# Substitutions in a minibinder against ribonuclease VapC

The target was the bacterial ribonuclease VapC.

Target sequence: MARAVSSPLSRQALFVDTAGWMAMADAADPAHQASRRERDLCLEGGGNLVSTDYVIDETLTLIRVRLGLRAAAEWWAQIDASFRIRWERIDASRAEKARTRFFEWTDKDFSFTDCTSFVVMQELGLAKALTTDRHFSQAGFETVPRVPDRRRQYSLGE

Starting binder sequence: MKLKDLSFEELIEKYEKFLRDLTKYSKKEYKVMKKVIKKELSREKFLEFLEFKINIVKILENYDESSEEKFNKAKEINDKLKKAIIKELENE

The two are predicted to dock like this:
Amino acid sequence: MARAVSSPLSRQALFVDTAGWMAMADAADPAHQASRRERDLCLEGGGNLVSTDYVIDETLTLIRVRLGLRAAAEWWAQIDASFRIRWERIDASRAEKARTRFFEWTDKDFSFTDCTSFVVMQELGLAKALTTDRHFSQAGFETVPRVPDRRRQYSLGE
Amino acid sequence: MKLKDLSFEELIEKYEKFLRDLTKYSKKEYKVMKKVIKKELSREKFLEFLEFKINIVKILENYDESSEEKFNKAKEINDKLKKAIIKELENE
């Protein structure tokens, strides 16, 4: 409930991680329908999806590897055109903060991309992420969907 | 029926359907999208842009000397439309 951080529309934004994008893109993902429902609830409530250039690049690569070049090109063309996705850039300052956290967490398997996402979420006051990856909850963020058998389907070492 | 045979309204409808798989749009958002597209682009410019978006895989497979200019032009239109739509939604 971090409404003190200015939301332009007084609505909650939803951070979308690589696992969340993959869950929504791949009909074979066990969390596919639940993830698309959570996206729809956010958008119907007037919120926007938030992601980073690092997450989008990682997702594009994973789609190509798992679903092929055609799927990746079509996904990119759609995400590039969407006005409901707020793209946060990982600039030098955010990258440096992420690098510090990446090396300081010796007991966690957070990727560098995870760390950049955590920095962005903290800076923007976002409490909730769409992801099947347990790393976001381990970092103290709320995650959706909350499916008992969720996770691990598209983890890259998670 | 080829895209070039469609009315401006029909082309915009095709574009909305192209986007729907990734995001869900309300009736209000669609009305704003139509308004902004018609304000910012001619039918002919929008047709060119839509053909690029729908056929991006074929364009990449047949990449040639003219492809970079097509990509640059499409990027300019894409970003212009996104900014204008967002601004219009904020002004409601």

All structures and binding effects described here were computed with a model rather than measured.

## L22I

In the starting design, binder loop residue L22 lay against the target's W75, Q78 and I79, and its backbone hydrogen-bonded to R39. Replacing it with isoleucine left predicted binding essentially unchanged. I22 kept the same partners, and although the neighboring T23 picked up target R84 and I85, moving the branch point of the side chain apparently mattered little. The starting design remained the current lead.

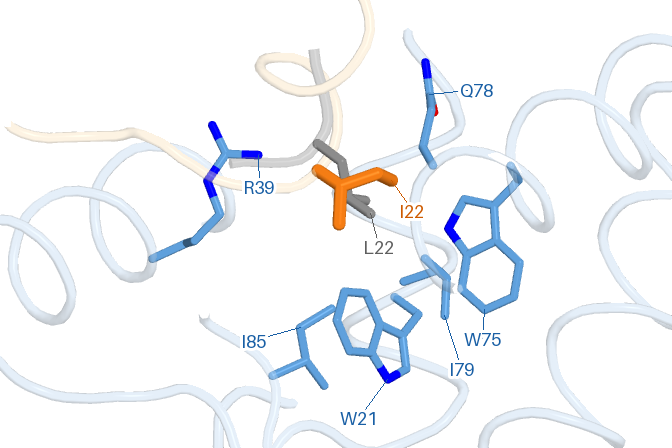
L22I near target W21, R39, W75, Q78, I79 and I85, with the old side chain in gray, the new one in orange and target residues in blue. Throughout, dashed lines are the polar contacts of just the one model drawn; only those that persist from model to model count as bonds in the text.

## V57A

V57, in the binder's third helix, rested against target R70. Predicted binding improved with alanine, and this design became the current lead. A57 still touched R70, so the contacts did not explain the gain. Alanine favors a helix more than β-branched valine does, which may have contributed.

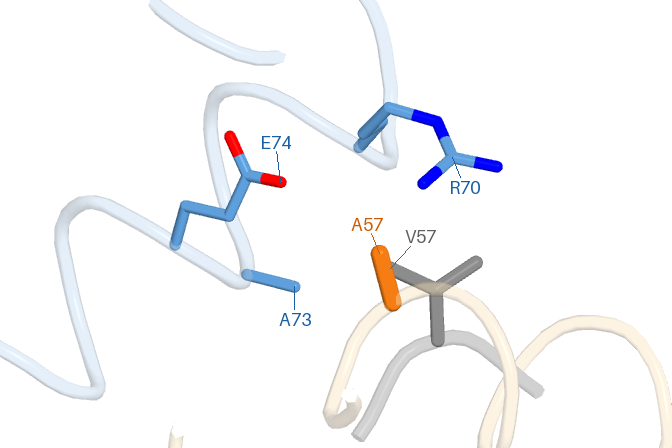
V57A beside target R70, A73 and E74.

## K53E

On the same helix, K53 formed a salt bridge with target D80 and a hydrogen bond to the backbone of A77. The charge reversal reduced predicted binding and was dropped. E53 lost both interactions and only grazed A77. A carboxylate is probably a poor partner for an aspartate and a backbone carbonyl, both of which suit lysine's amino group.

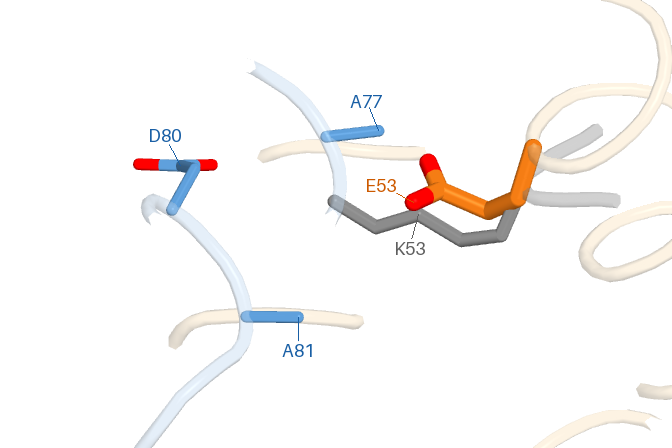
K53E with target A77, D80 and A81.

## I56V

Binder I56 covered A73 and A77, two alanines a turn apart on a target helix. Shortening it to valine made no appreciable difference to predicted binding, so the lead kept isoleucine. V56 reached only A73, suggesting that the contact with A77 from this position was worth little.

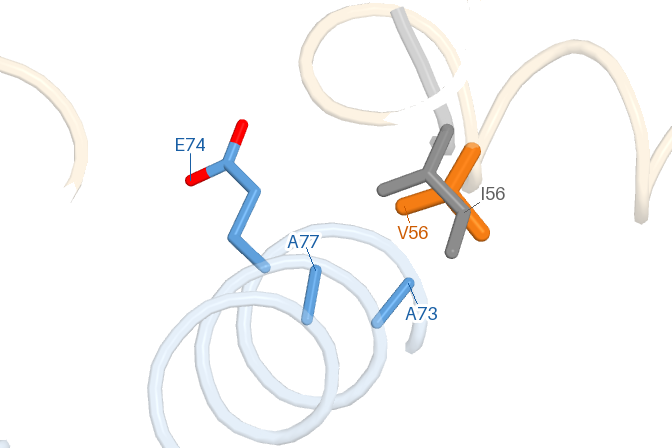
I56V opposite target A73, E74 and A77.

## N78G

N78, in the binder's fourth helix, hydrogen-bonded to both the side chain and backbone of target D80 and also touched A81. With glycine there, predicted binding was reduced, and the substitution was set aside. G78 made no lasting contact, and binder K53 lost its hydrogen bond to target A77. Removing the amide probably weakened the polar network around D80, though glycine may also have loosened the helix.

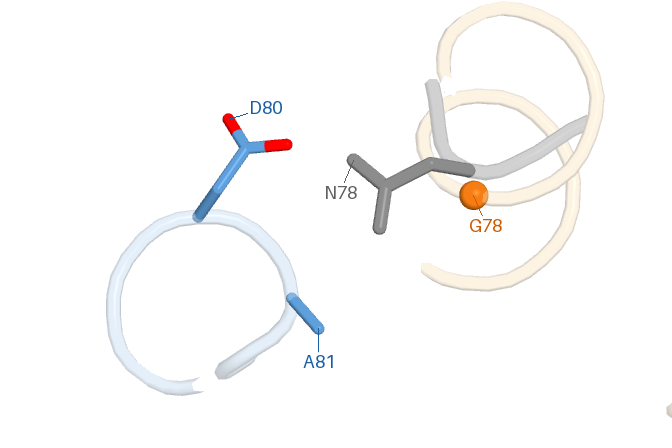
N78G next to target D80 and A81.

## L22F

In the current lead, binder L22 contacted target Q78, I79 and I85. Phenylalanine brought a large improvement in predicted binding, and the design took over as the lead, with V57A retained. F22 touched Q78 and I79 along with two target tryptophans, W21 and W75. The larger, flat ring probably filled this mostly hydrophobic site more completely than either leucine or isoleucine could.

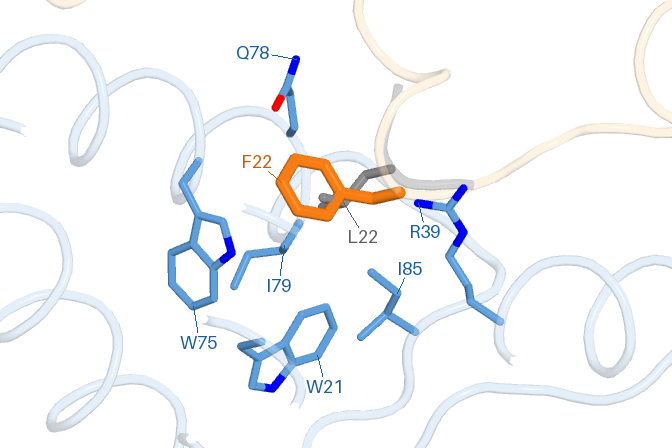
L22F among target W21, R39, W75, Q78, I79 and I85.

## K82M

K82, in the fourth binder helix, ran along target A81, S82 and F83 and donated a hydrogen bond to the backbone of D80. Predicted binding fell sharply with methionine, and lysine stayed. M82 preserved the packing but could not make the hydrogen bond, and farther away binder I56 lost a contact with target W76. The amino group thus seemed to be the important part, plausibly because it satisfied a carbonyl at the end of the target helix.

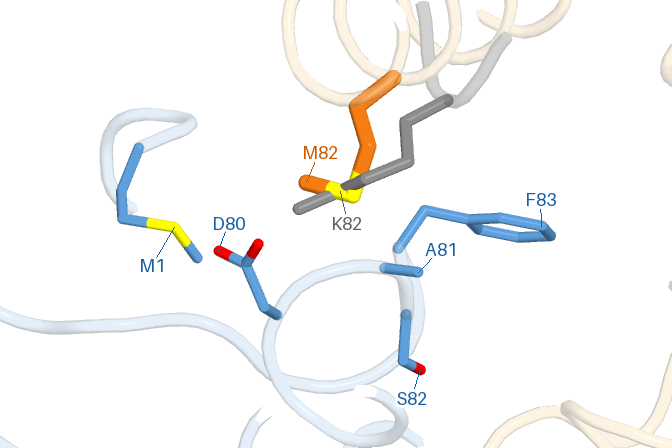
K82M alongside target D80, A81, S82 and F83.

## Y25L

Binder loop residue Y25 leaned on target F83. Substituting leucine improved predicted binding, giving a new lead that carried V57A, L22F and Y25L.

L25 still touched F83, and the contact changes appeared elsewhere. Binder F22 gained target R39 and I85 and a backbone hydrogen bond to S82, while giving up W75. Binder F18 lost its backbone hydrogen bond to target Q78, and binder N78 lost contact with A81. The smaller side chain may have let the loop settle more favorably around F22.

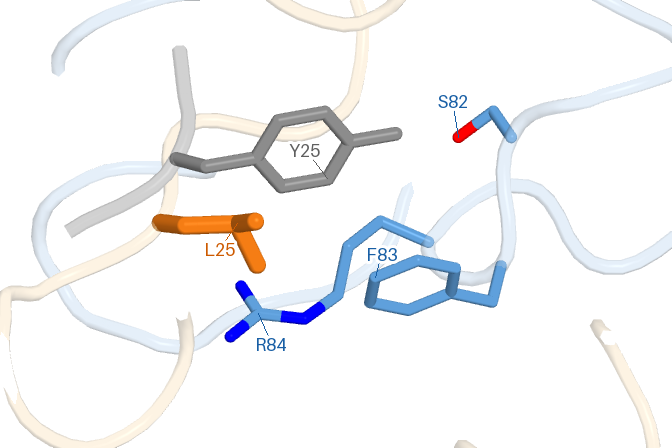
Y25L by target S82, F83 and R84.

## F22E

Binder F22 now sat among target W21, R39, Q78, I79 and I85, with its backbone bonded to S82. Changing it to glutamate greatly reduced predicted binding, and the lead was left as it was. E22 merely brushed target R36 and R39, while binder T23 lost F83 and K24 lost L43. The nearby arginines evidently could not compensate for the missing hydrophobic packing, consistent with a site that accepted aliphatic residues and preferred an aromatic ring.

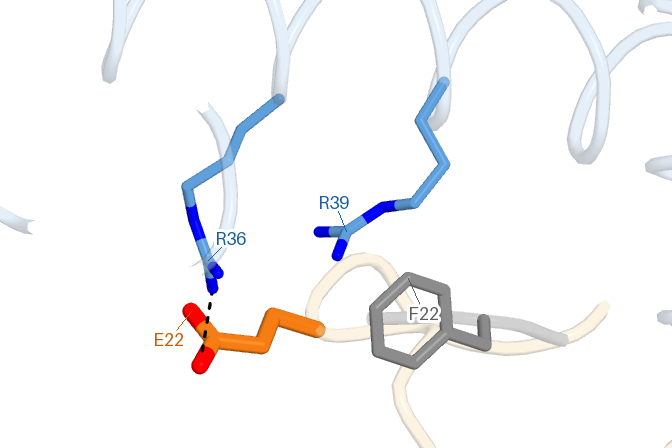
F22E near target R36 and R39, with the previous binder superposed on the new pose.

## Y15I

Y15, in the binder's first helix, made only glancing contact with target A81. Isoleucine caused a steep drop in predicted binding and was not kept. I15 had no persistent target contact, and binder F22 regained W75, changes that hardly accounted for so large a loss. The tyrosine may have supported the binder's own fold, or the β-branched replacement may have disturbed the helix.

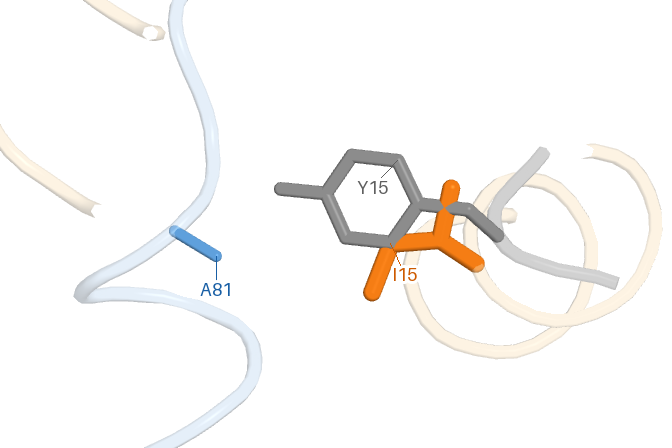
Y15I close to target A81.

## I85H

Binder I85 was one of several residues gathered around target F83, together with I86 and L89 on the fourth helix. Predicted binding was lower with histidine, so isoleucine remained. H85 still met F83, but L89 no longer did, and new contacts from binder D21 to target R39 and from I56 to E74 did not make up the difference. The more polar imidazole probably disrupted the greasy surface that received the target's ring.

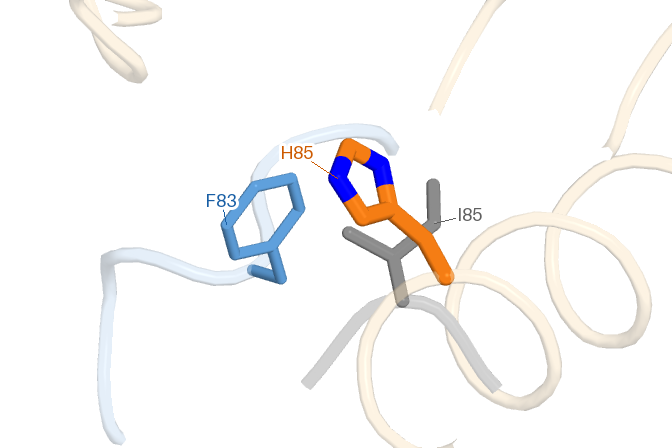
I85H against target F83.

## F18Q

F18, on the first binder helix, lay across target A77 and Q78. The glutamine design showed a large reduction in predicted binding and was discarded. Q18 kept only a faint contact with Q78, and the salt bridge between binder K53 and target D80 disappeared, although binder F22 gained M24 and N78 regained A81. The ring had likely both buried this stretch of target helix and helped hold the neighboring polar contacts in place.

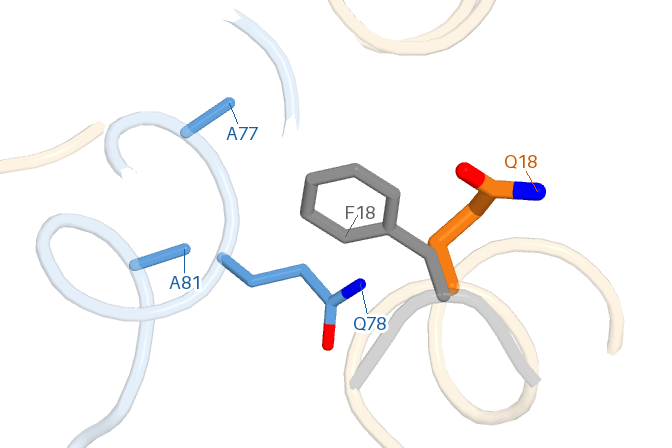
F18Q facing target A77, Q78 and A81.

## I56Y

In the current lead, binder I56 still spanned target A73 and A77. Predicted binding stayed about the same with tyrosine, and the substitution was not carried forward. Y56 retained both alanines and added packing and a hydrogen bond with W76. Since valine had also been neutral, this position seemed to tolerate a range of sizes without rewarding extra contacts.

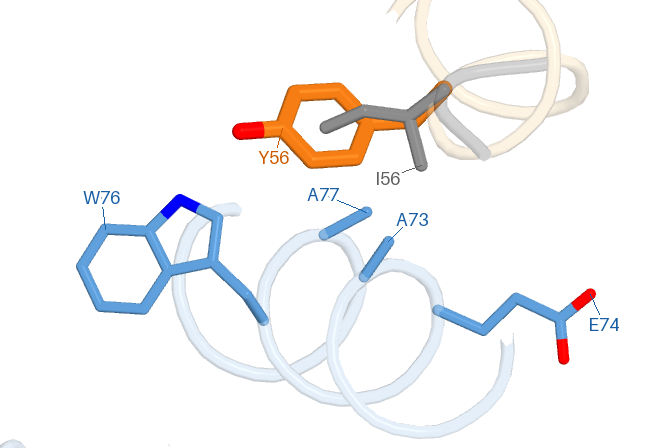
I56Y with target A73, E74, W76 and A77.

## L19F

L19, in the binder's first helix, touched target A81. Exchanging it for phenylalanine had no clear effect on predicted binding, and leucine was retained. F19 likewise contacted only A81. Nearby, binder Y15 moved against A81, F18 recovered its backbone hydrogen bond to Q78, and D21 touched R39, all without net benefit. Leucine was probably already large enough to cover the small alanine.

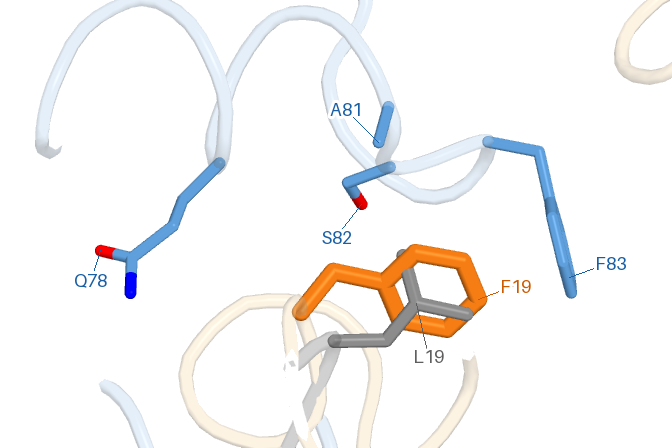
L19F near target Q78, A81, S82 and F83.

## K24T

Binder loop residue K24 stretched along target D40, L43 and E44, forming a salt bridge with D40 while lying close to the like charge of R39. Threonine reduced predicted binding and was not adopted. T24 kept L43 and E44 and gained a backbone hydrogen bond to target R84, but lost D40. The salt bridge was apparently worth more than the new bond and any relief from repulsion by R39.

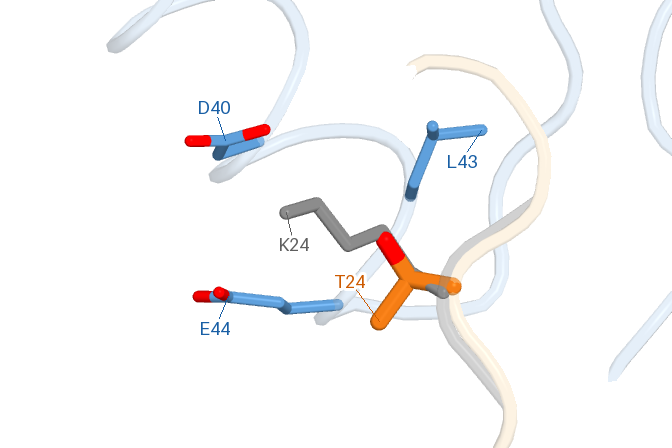
K24T beside target D40, L43 and E44.

## The final design: V57A, L22F and Y25L

The best design overall combined V57A, L22F and Y25L. Its predicted binding was greatly improved over the start, and its interface was modelled with confidence.

Final binder sequence: MKLKDLSFEELIEKYEKFLRDFTKLSKKEYKVMKKVIKKELSREKFLEFLEFKINIAKILENYDESSEEKFNKAKEINDKLKKAIIKELENE

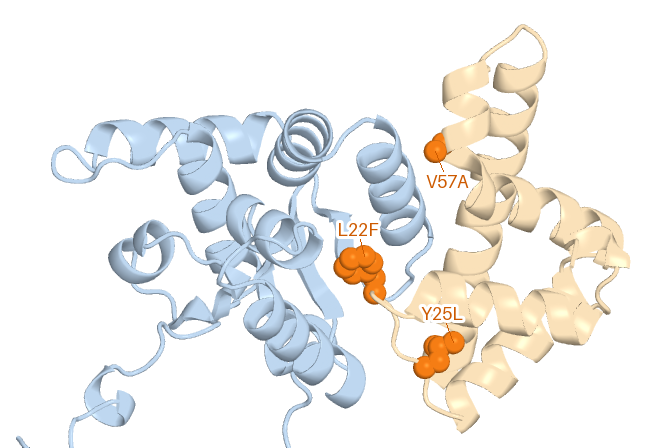
The final complex, with the target in pale blue, the binder in pale orange and the side chains that differ from the start as orange spheres.

## What VapC wants from a binder

The predictions favored two aromatic anchors: F22 in the site formed by target W21, R39, Q78, I79 and I85, and F18 across A77 and Q78. Glutamate at 22 and glutamine at 18 were both very costly. Around target F83, they favored an aliphatic surface, with leucine preferred to tyrosine at binder position 25 and isoleucine to histidine at 85.

The target's acidic residues called for positive charges and hydrogen-bond donors. Binder K53, N78 and K82 all engaged D80 through its side chain or backbone, and K24 paired with D40. The predictions argued against removing these groups or reversing the charge at 53, even where packing survived, as it did with K82M.

Elsewhere on the binder, alanine was favored over valine at 57, and Y15 was worth keeping despite its slight contact with the target. Positions 19 and 56 accepted the alternatives tried, but added bulk there brought no predicted gain.